Mutations in a minibinder against dihydrodipicolinate reductase

The target is dihydrodipicolinate reductase from Pseudomonadota, possibly a single domain of it.

Target sequence: MKLKLGNTGRALAAALALSAAAGGALAQNFITSKAEVEQLLSGATFIGVYLRTESAYTLKFGSDGMLTDTTGAKARWWVDEQARYCREWLDGKLKGNTACMNVEFEDGQVALYSEGKKVVEGIVTGN

Starting binder sequence: QNVLETYEEEAPHMTPKQRRRLRRLFKRVLRRLRRKFRRAGIDLTEEELEEVMAEEVLEDAPV

Folding the sequences together gives this model.
Amino acid sequence: MKLKLGNTGRALAAALALSAAAGGALAQNFITSKAEVEQLLSGATFIGVYLRTESAYTLKFGSDGMLTDTTGAKARWWVDEQARYCREWLDGKLKGNTACMNVEFEDGQVALYSEGKKVVEGIVTGN
Amino acid sequence: QNVLETYEEEAPHMTPKQRRRLRRLFKRVLRRLRRKFRRAGIDLTEEELEEVMAEEVLEDAPV
């Protein structure tokens, strides 16, 4: 009767989860048109920062569907039906890895989001 | 040579607005790097912080 402490932990976890969900719902201005993402990226160079490591980072989006990053690693890239930038690495440590990211464009600034997290921000030029 | 100057040479069609945005972004990143090193007891010059920001990169899941 006296010491049933397990229920207290569950209540706290539920409260924290609700708070986190509310805070995480504020996605920015993702481009929703496949054609608009293609027009933004094709032939362009992204110049900015990879936020996790705080490193200068570039992506060069070839109009031929090929991509090169800062290190010279190569990928093929495309835009999916959900207007996400997608790429598959063709060499390097992550060869074969495929991912798709939402593209935010606001006031001349571009950001890419992976699974709800902003991973790079910067500008695109040359398009 | 600093990071912004390198990119200006590689992407000459950057507009004045894009250049200002990139400069502000890099400045914010350099401030964060300086704080990170100072918490570790290391006080780097701006030139040294630029070199850190310009270093290679990404081990696991680049964009």

All structures and binding effects described here are predicted by computation, not measured in a laboratory.

Trial 1. What do R21L and E50I do to the starting binder?

Prediction: A gain, making this variant the current lead. On binder helix 2, R21 forms a salt bridge with target D107 and a hydrogen bond to its backbone. Leucine trades these for contact with target G108 and I123, plausibly a good exchange because it covers nonpolar surface. Position 50, on helix 3, has no lasting target contact as either residue, though neither mutation can be credited alone. Both carry forward.

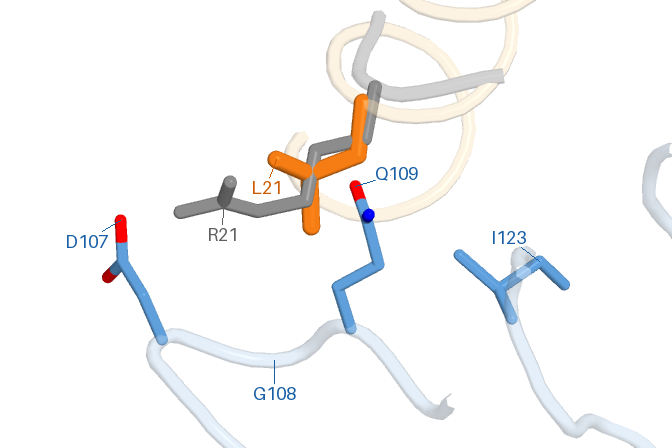
R21L beside target D107, G108, Q109 and I123, with the old side chain gray, the new one orange and target residues blue. The close-ups each come from a single predicted structure, whose polar contacts are dashed; some don't hold up in repeat predictions, and the text doesn't count them.

Trial 2. How does the current lead respond to V57Q and E59D in its C-terminal loop?

Prediction: Little changes, and the lead stays. Glutamine rests against target T53, which valine only brushes. The shorter acid at binder position 59 switches its salt bridge from target K93 to R52. Exchanging one charged partner for another may explain the even result.

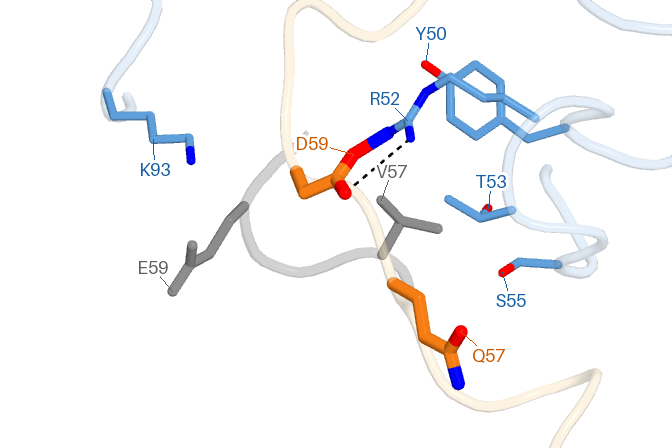
V57Q and E59D with target Y50, R52, T53, S55 and K93.

Trial 3. What follows from pairing V29Y with V63S?

Prediction: No real change, so neither is kept. On helix 2, tyrosine retains valine's contacts with target V49 and E54, reaches L51 and hydrogen-bonds to E121. At the binder's tip, serine keeps a backbone hydrogen bond to target R87 but leaves a hydrophobic patch that includes Y50, Y57 and V120. The effects may cancel, or both may be small.

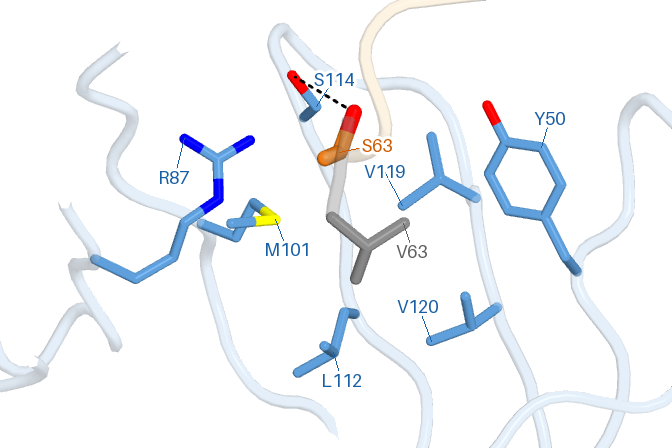
V63S with target Y50, R87, M101, L112, S114, V119 and V120.

Trial 4. How do M14Q and E55N compare with the current lead?

Prediction: They bring a loss and are dropped. Binder M14, in the loop before helix 2, lightly contacts target I47, I123 and T125, while glutamine settles against I123. On helix 3, E55N removes a faint contact with target S55. A polar amide may suit the isoleucines less well than methionine does, but these modest changes do not clearly explain the result.

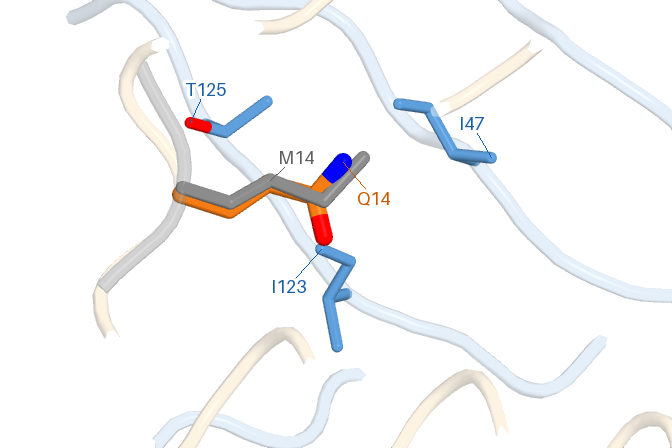
M14Q near target I47, I123 and T125.

Trial 5. What happens with L22K and L58V?

Prediction: The pair yields a gain and joins the current lead. In the binder's C-terminal loop, L58 only grazes target T71, whereas valine lies against Y50 and Y57, aromatic rings well suited to a nonpolar partner. On helix 2, lysine loosens the contact that leucine makes with target I47 and I123. The binder also repositions, bringing its Q1 to target K60 and its V3 to target A56 and T58. The benefit could come from either mutation or from this wider rearrangement.

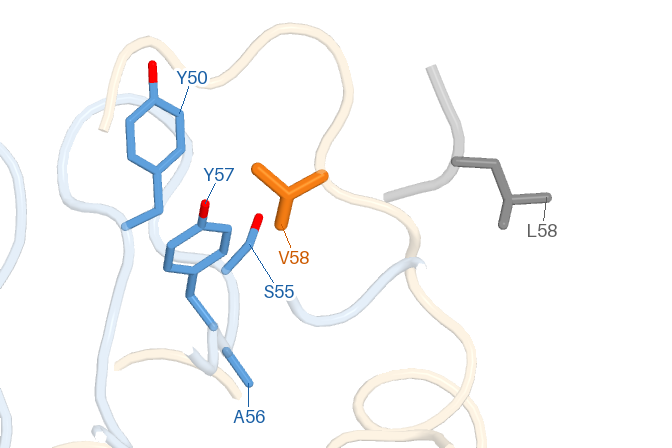
L58V with target Y50, S55, A56 and Y57, the old binder overlaid on the new pose.

Trial 6. What is the effect of V3R, K22E and R28L together?

Prediction: A large loss, and the lead stands. The variant cannot be placed reliably on the target, so only the old contacts offer clues. V3R puts a long, charged side chain where valine meets target A56 and T58. R28L removes a salt bridge to target E121, and K22E reverses a charge near target I47 and I123. Any of these could contribute.

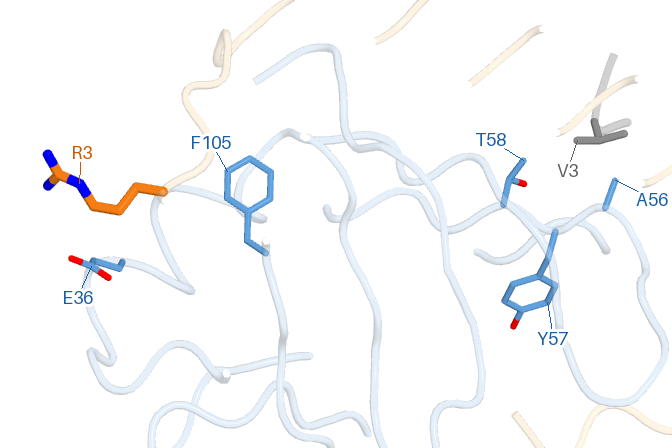
V3R superimposed on the earlier pose, with target E36, A56, Y57, T58 and F105.

Trial 7. How does the binder fare with E10F and L25R?

Prediction: It suffers a large loss, and both are discarded. No dependable bound arrangement emerges. In the lead, binder E10 on helix 1 hydrogen-bonds to target T45 and T125, which a phenylalanine side chain cannot do. Binder L25 on helix 2 covers target V49, E121 and G122. Arginine might seem a match for that glutamate, but may fit poorly against the neighboring valine and glycine.

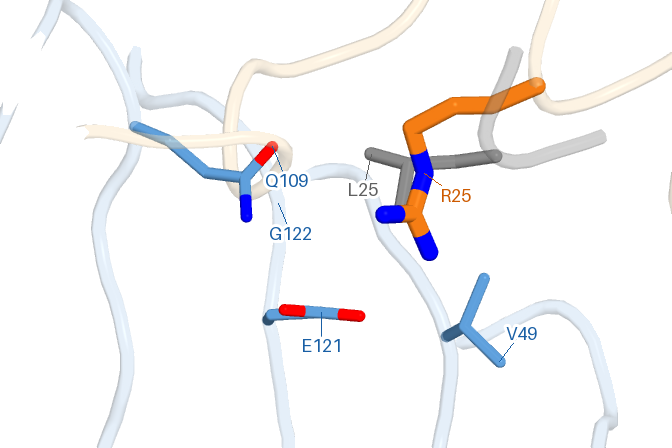
L25R superimposed on the earlier pose, with target V49, Q109, E121 and G122.

Trial 8. What comes of Q18F and L21H, both on helix 2?

Prediction: The loss is large, leaving the lead unchanged. The variant's position on the target is too uncertain to read. Binder Q18 lies along target I123 and hydrogen-bonds to the backbone of V124, a bond that phenylalanine's ring cannot supply. Histidine puts a more polar group where leucine meets target G108 and I123. Either change could unsettle this end of the helix.

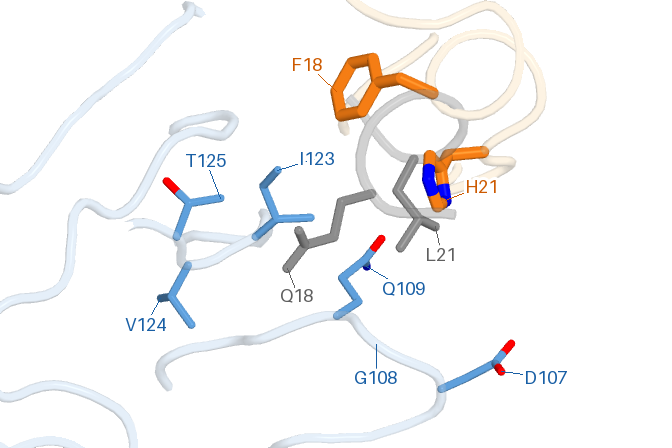
Q18F and L21H superimposed on the earlier pose, with target D107, G108, Q109, I123, V124 and T125.

Trial 9. What do A61I and V63D do at the binder's C terminus?

Prediction: They cause a large loss and are not kept. Binder A61 and V63 both sit against target Y50 and Y57, and the valine also reaches target V120 and makes a backbone hydrogen bond to R87. Neither replacement holds a stable contact, and the binder moves. Aspartate's charge is probably unwelcome on this hydrophobic patch, while isoleucine may be too bulky for alanine's place.

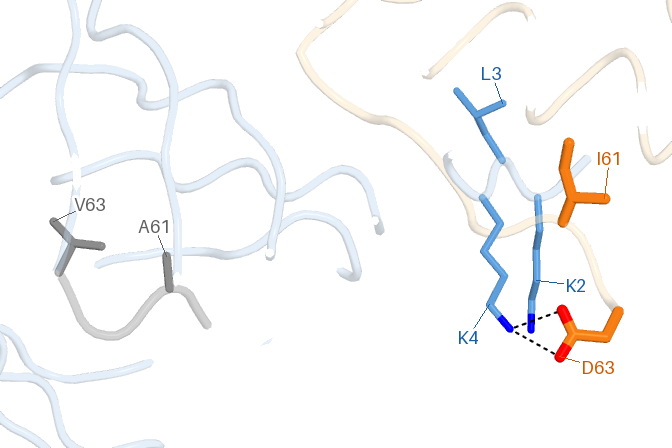
V63D and A61I with target K2, L3 and K4, the old binder overlaid on the new pose.

Trial 10. Where do R28K and R35H leave the design?

Prediction: About level, so the lead remains. Both sit on helix 2. Lysine preserves the positive charge and the salt bridge to target E121. Histidine gives up the bridge from binder R35 to target E54, suggesting that this particular pairing is dispensable.

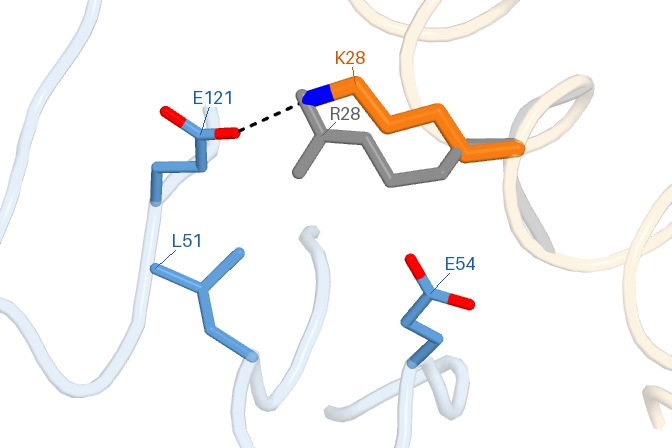
R28K with target L51, E54 and E121.

Trial 11. What results from E9D combined with V29P?

Prediction: A loss, and neither carries forward. On helix 1, the shorter aspartate no longer forms a salt bridge with target K60. On helix 2, proline touches target E54 in place of V49 and S55, and binder L25 also loses target V49. Proline lacks the backbone amide hydrogen that a helix uses, so distortion is plausible, though this trial cannot separate the mutations.

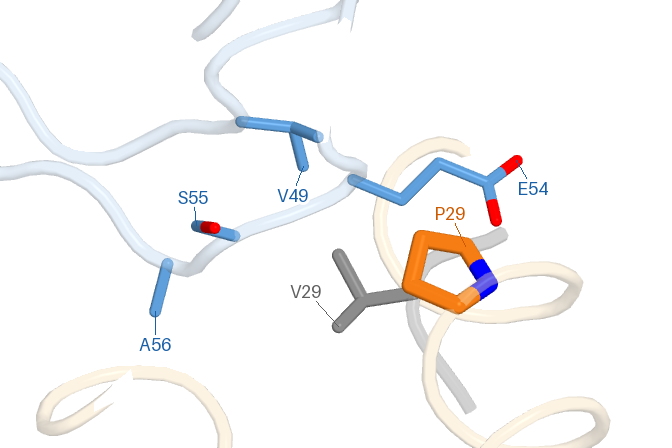
V29P with target V49, E54, S55 and A56.

Trial 12. How do the tryptophan mutations M14W and L25W perform?

Prediction: A large loss rules the pair out. Binder W14 keeps methionine's contacts with target I123 and T125. Binder W25, however, leaves target V49 and E121 and lies across I47, G48, G122 and I123. Elsewhere, binder E9, E10 and K17 lose contacts with target K60, I47 and D107, respectively. The bulky rings may gain surface for themselves at the expense of the surrounding fit.

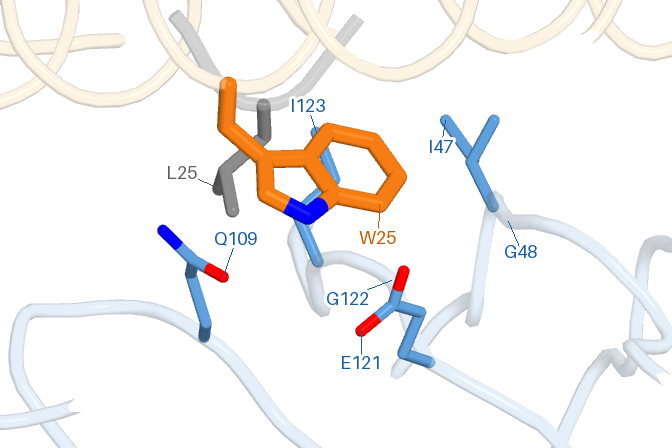
L25W with target I47, G48, Q109, E121, G122 and I123, the old binder overlaid on the new pose.

Trial 13. What happens when helix 2 takes K22V, R23E and K27Q?

Prediction: A large gain, and all three enter the current lead. Valine nestles against target I123, which lysine only skims, and binder L21 picks up target Q109. Binder position 23 goes from no regular contact to a faint one with target L3, while position 27 stays clear of the target. A compact nonpolar residue plausibly suits the isoleucine, and less positive charge may ease repulsion within this basic helix. The contacts alone hardly explain so large a gain, and no mutation is tested separately.

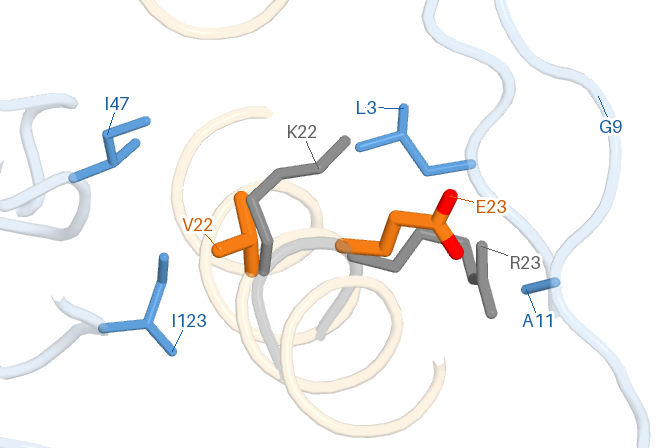
K22V and R23E with target L3, G9, A11, I47 and I123, the old binder overlaid on the new pose.

Trial 14. How do Y7N and V22Y affect the current lead?

Prediction: They produce a large loss and are set aside. On helix 1, asparagine loses tyrosine's light contact with target I47. The new tyrosine at binder position 22 meets target I47 and G48 instead of I123. The binder shifts, pulling its Q1 and V3 away from their target partners. The ring may be too large for the space that valine fills, although Y7N could also contribute.

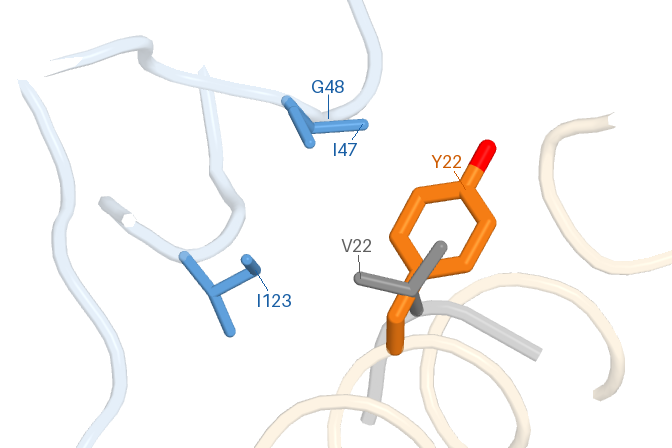
V22Y with target I47, G48 and I123.

Trial 15. What is the outcome of T6Y, F26D and E46D?

Prediction: The result is a large loss, so the lead holds. On helix 2, binder F26 contacts the nonpolar target residues L5, I47 and A56, and aspartate engages none of them. On helix 1, T6Y keeps target T58 but exchanges I47 for K60. Position 46, on helix 3, has no persistent contact either way. Losing phenylalanine's hydrophobic fit is a likely cause, though not an isolated one.

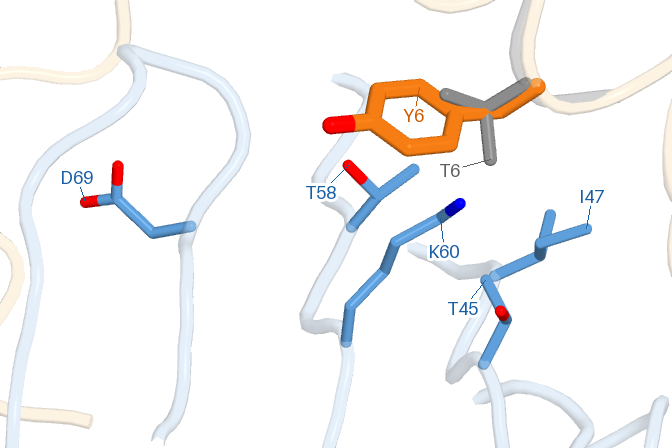
T6Y with target T45, I47, T58, K60 and D69.

Trial 16. How does the design respond to A61G and V63L?

Prediction: With a loss, and neither is retained. Without alanine's methyl group, binder position 61 leaves target Y57 and only brushes Y50 and L94. Leucine keeps target Y57 and the backbone hydrogen bond to R87, and adds one to W89, but loses Y50 and V120. The tail seems to fit the aromatic patch less closely, even with a hydrophobic residue at its tip.

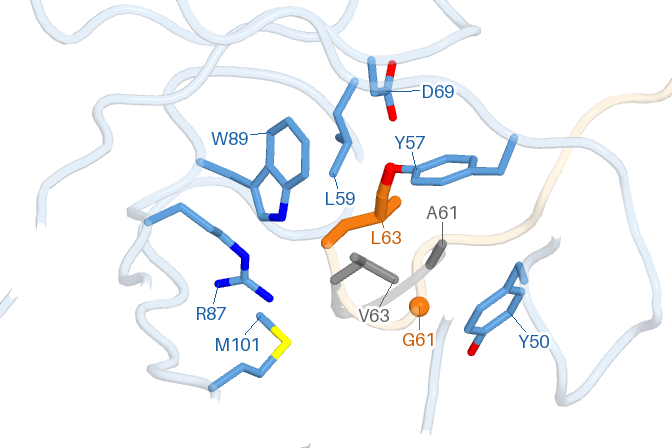
V63L and A61G with target Y50, Y57, L59, D69, R87, W89 and M101.

Trial 17. What does E9D do when paired with R19L?

Prediction: Essentially no change, and the lead is retained. Aspartate again gives up the salt bridge to target K60, while binder position 19, on helix 2, has no sustained contact as either residue. That bridge therefore looks optional, which points toward V29P as the cause of the predicted loss in trial 11, although that trial uses an earlier lead.

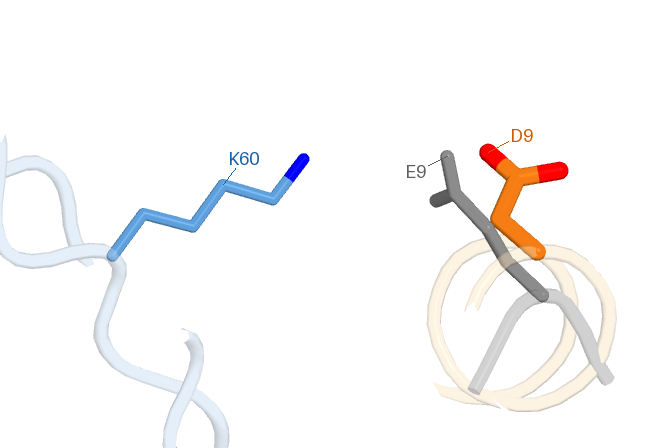
E9D with target K60.

The best design overall comes from trial 13. It carries R21L, L22V, R23E, K27Q, E50I and L58V, and shows a large predicted gain over the start, with a confidently modelled interface.

Final binder sequence: QNVLETYEEEAPHMTPKQRRLVERLFQRVLRRLRRKFRRAGIDLTEEELIEVMAEEVVEDAPV

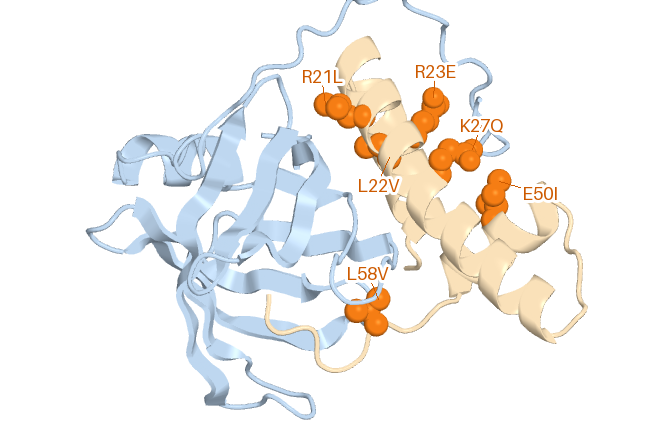
The final complex, with the target pale blue, the binder pale orange and side chains that differ from the start as orange spheres.

The predictions favor a nonpolar face on binder helix 2 against the target's strands: L21 and a compact V22 at target I123, L25 and V29 at target V49, and F26 at target I47 and A56. In the tail, they favor small nonpolar side chains, with binder V58, A61 and V63 against target Y50 and Y57. Polar contacts surround these patches: binder E10 hydrogen-bonds to target T125, binder Q18 to the backbone of target V124, and arginine or lysine at binder position 28 pairs with target E121. The salt bridges from binder E9 and R35 appear less important.

Because the mutations come in groups, what to avoid is an inference. Predicted losses accompany large rings at binder positions 10, 18, 22 and 25, charge at 25, 26 and 63, proline at 29, and glycine at 61 combined with leucine at 63. Tyrosine at 29 with serine at 63 is tolerated. Overall, the predictions favor hydrophobic side chains sized to each patch, with the neighboring hydrogen bonds preserved.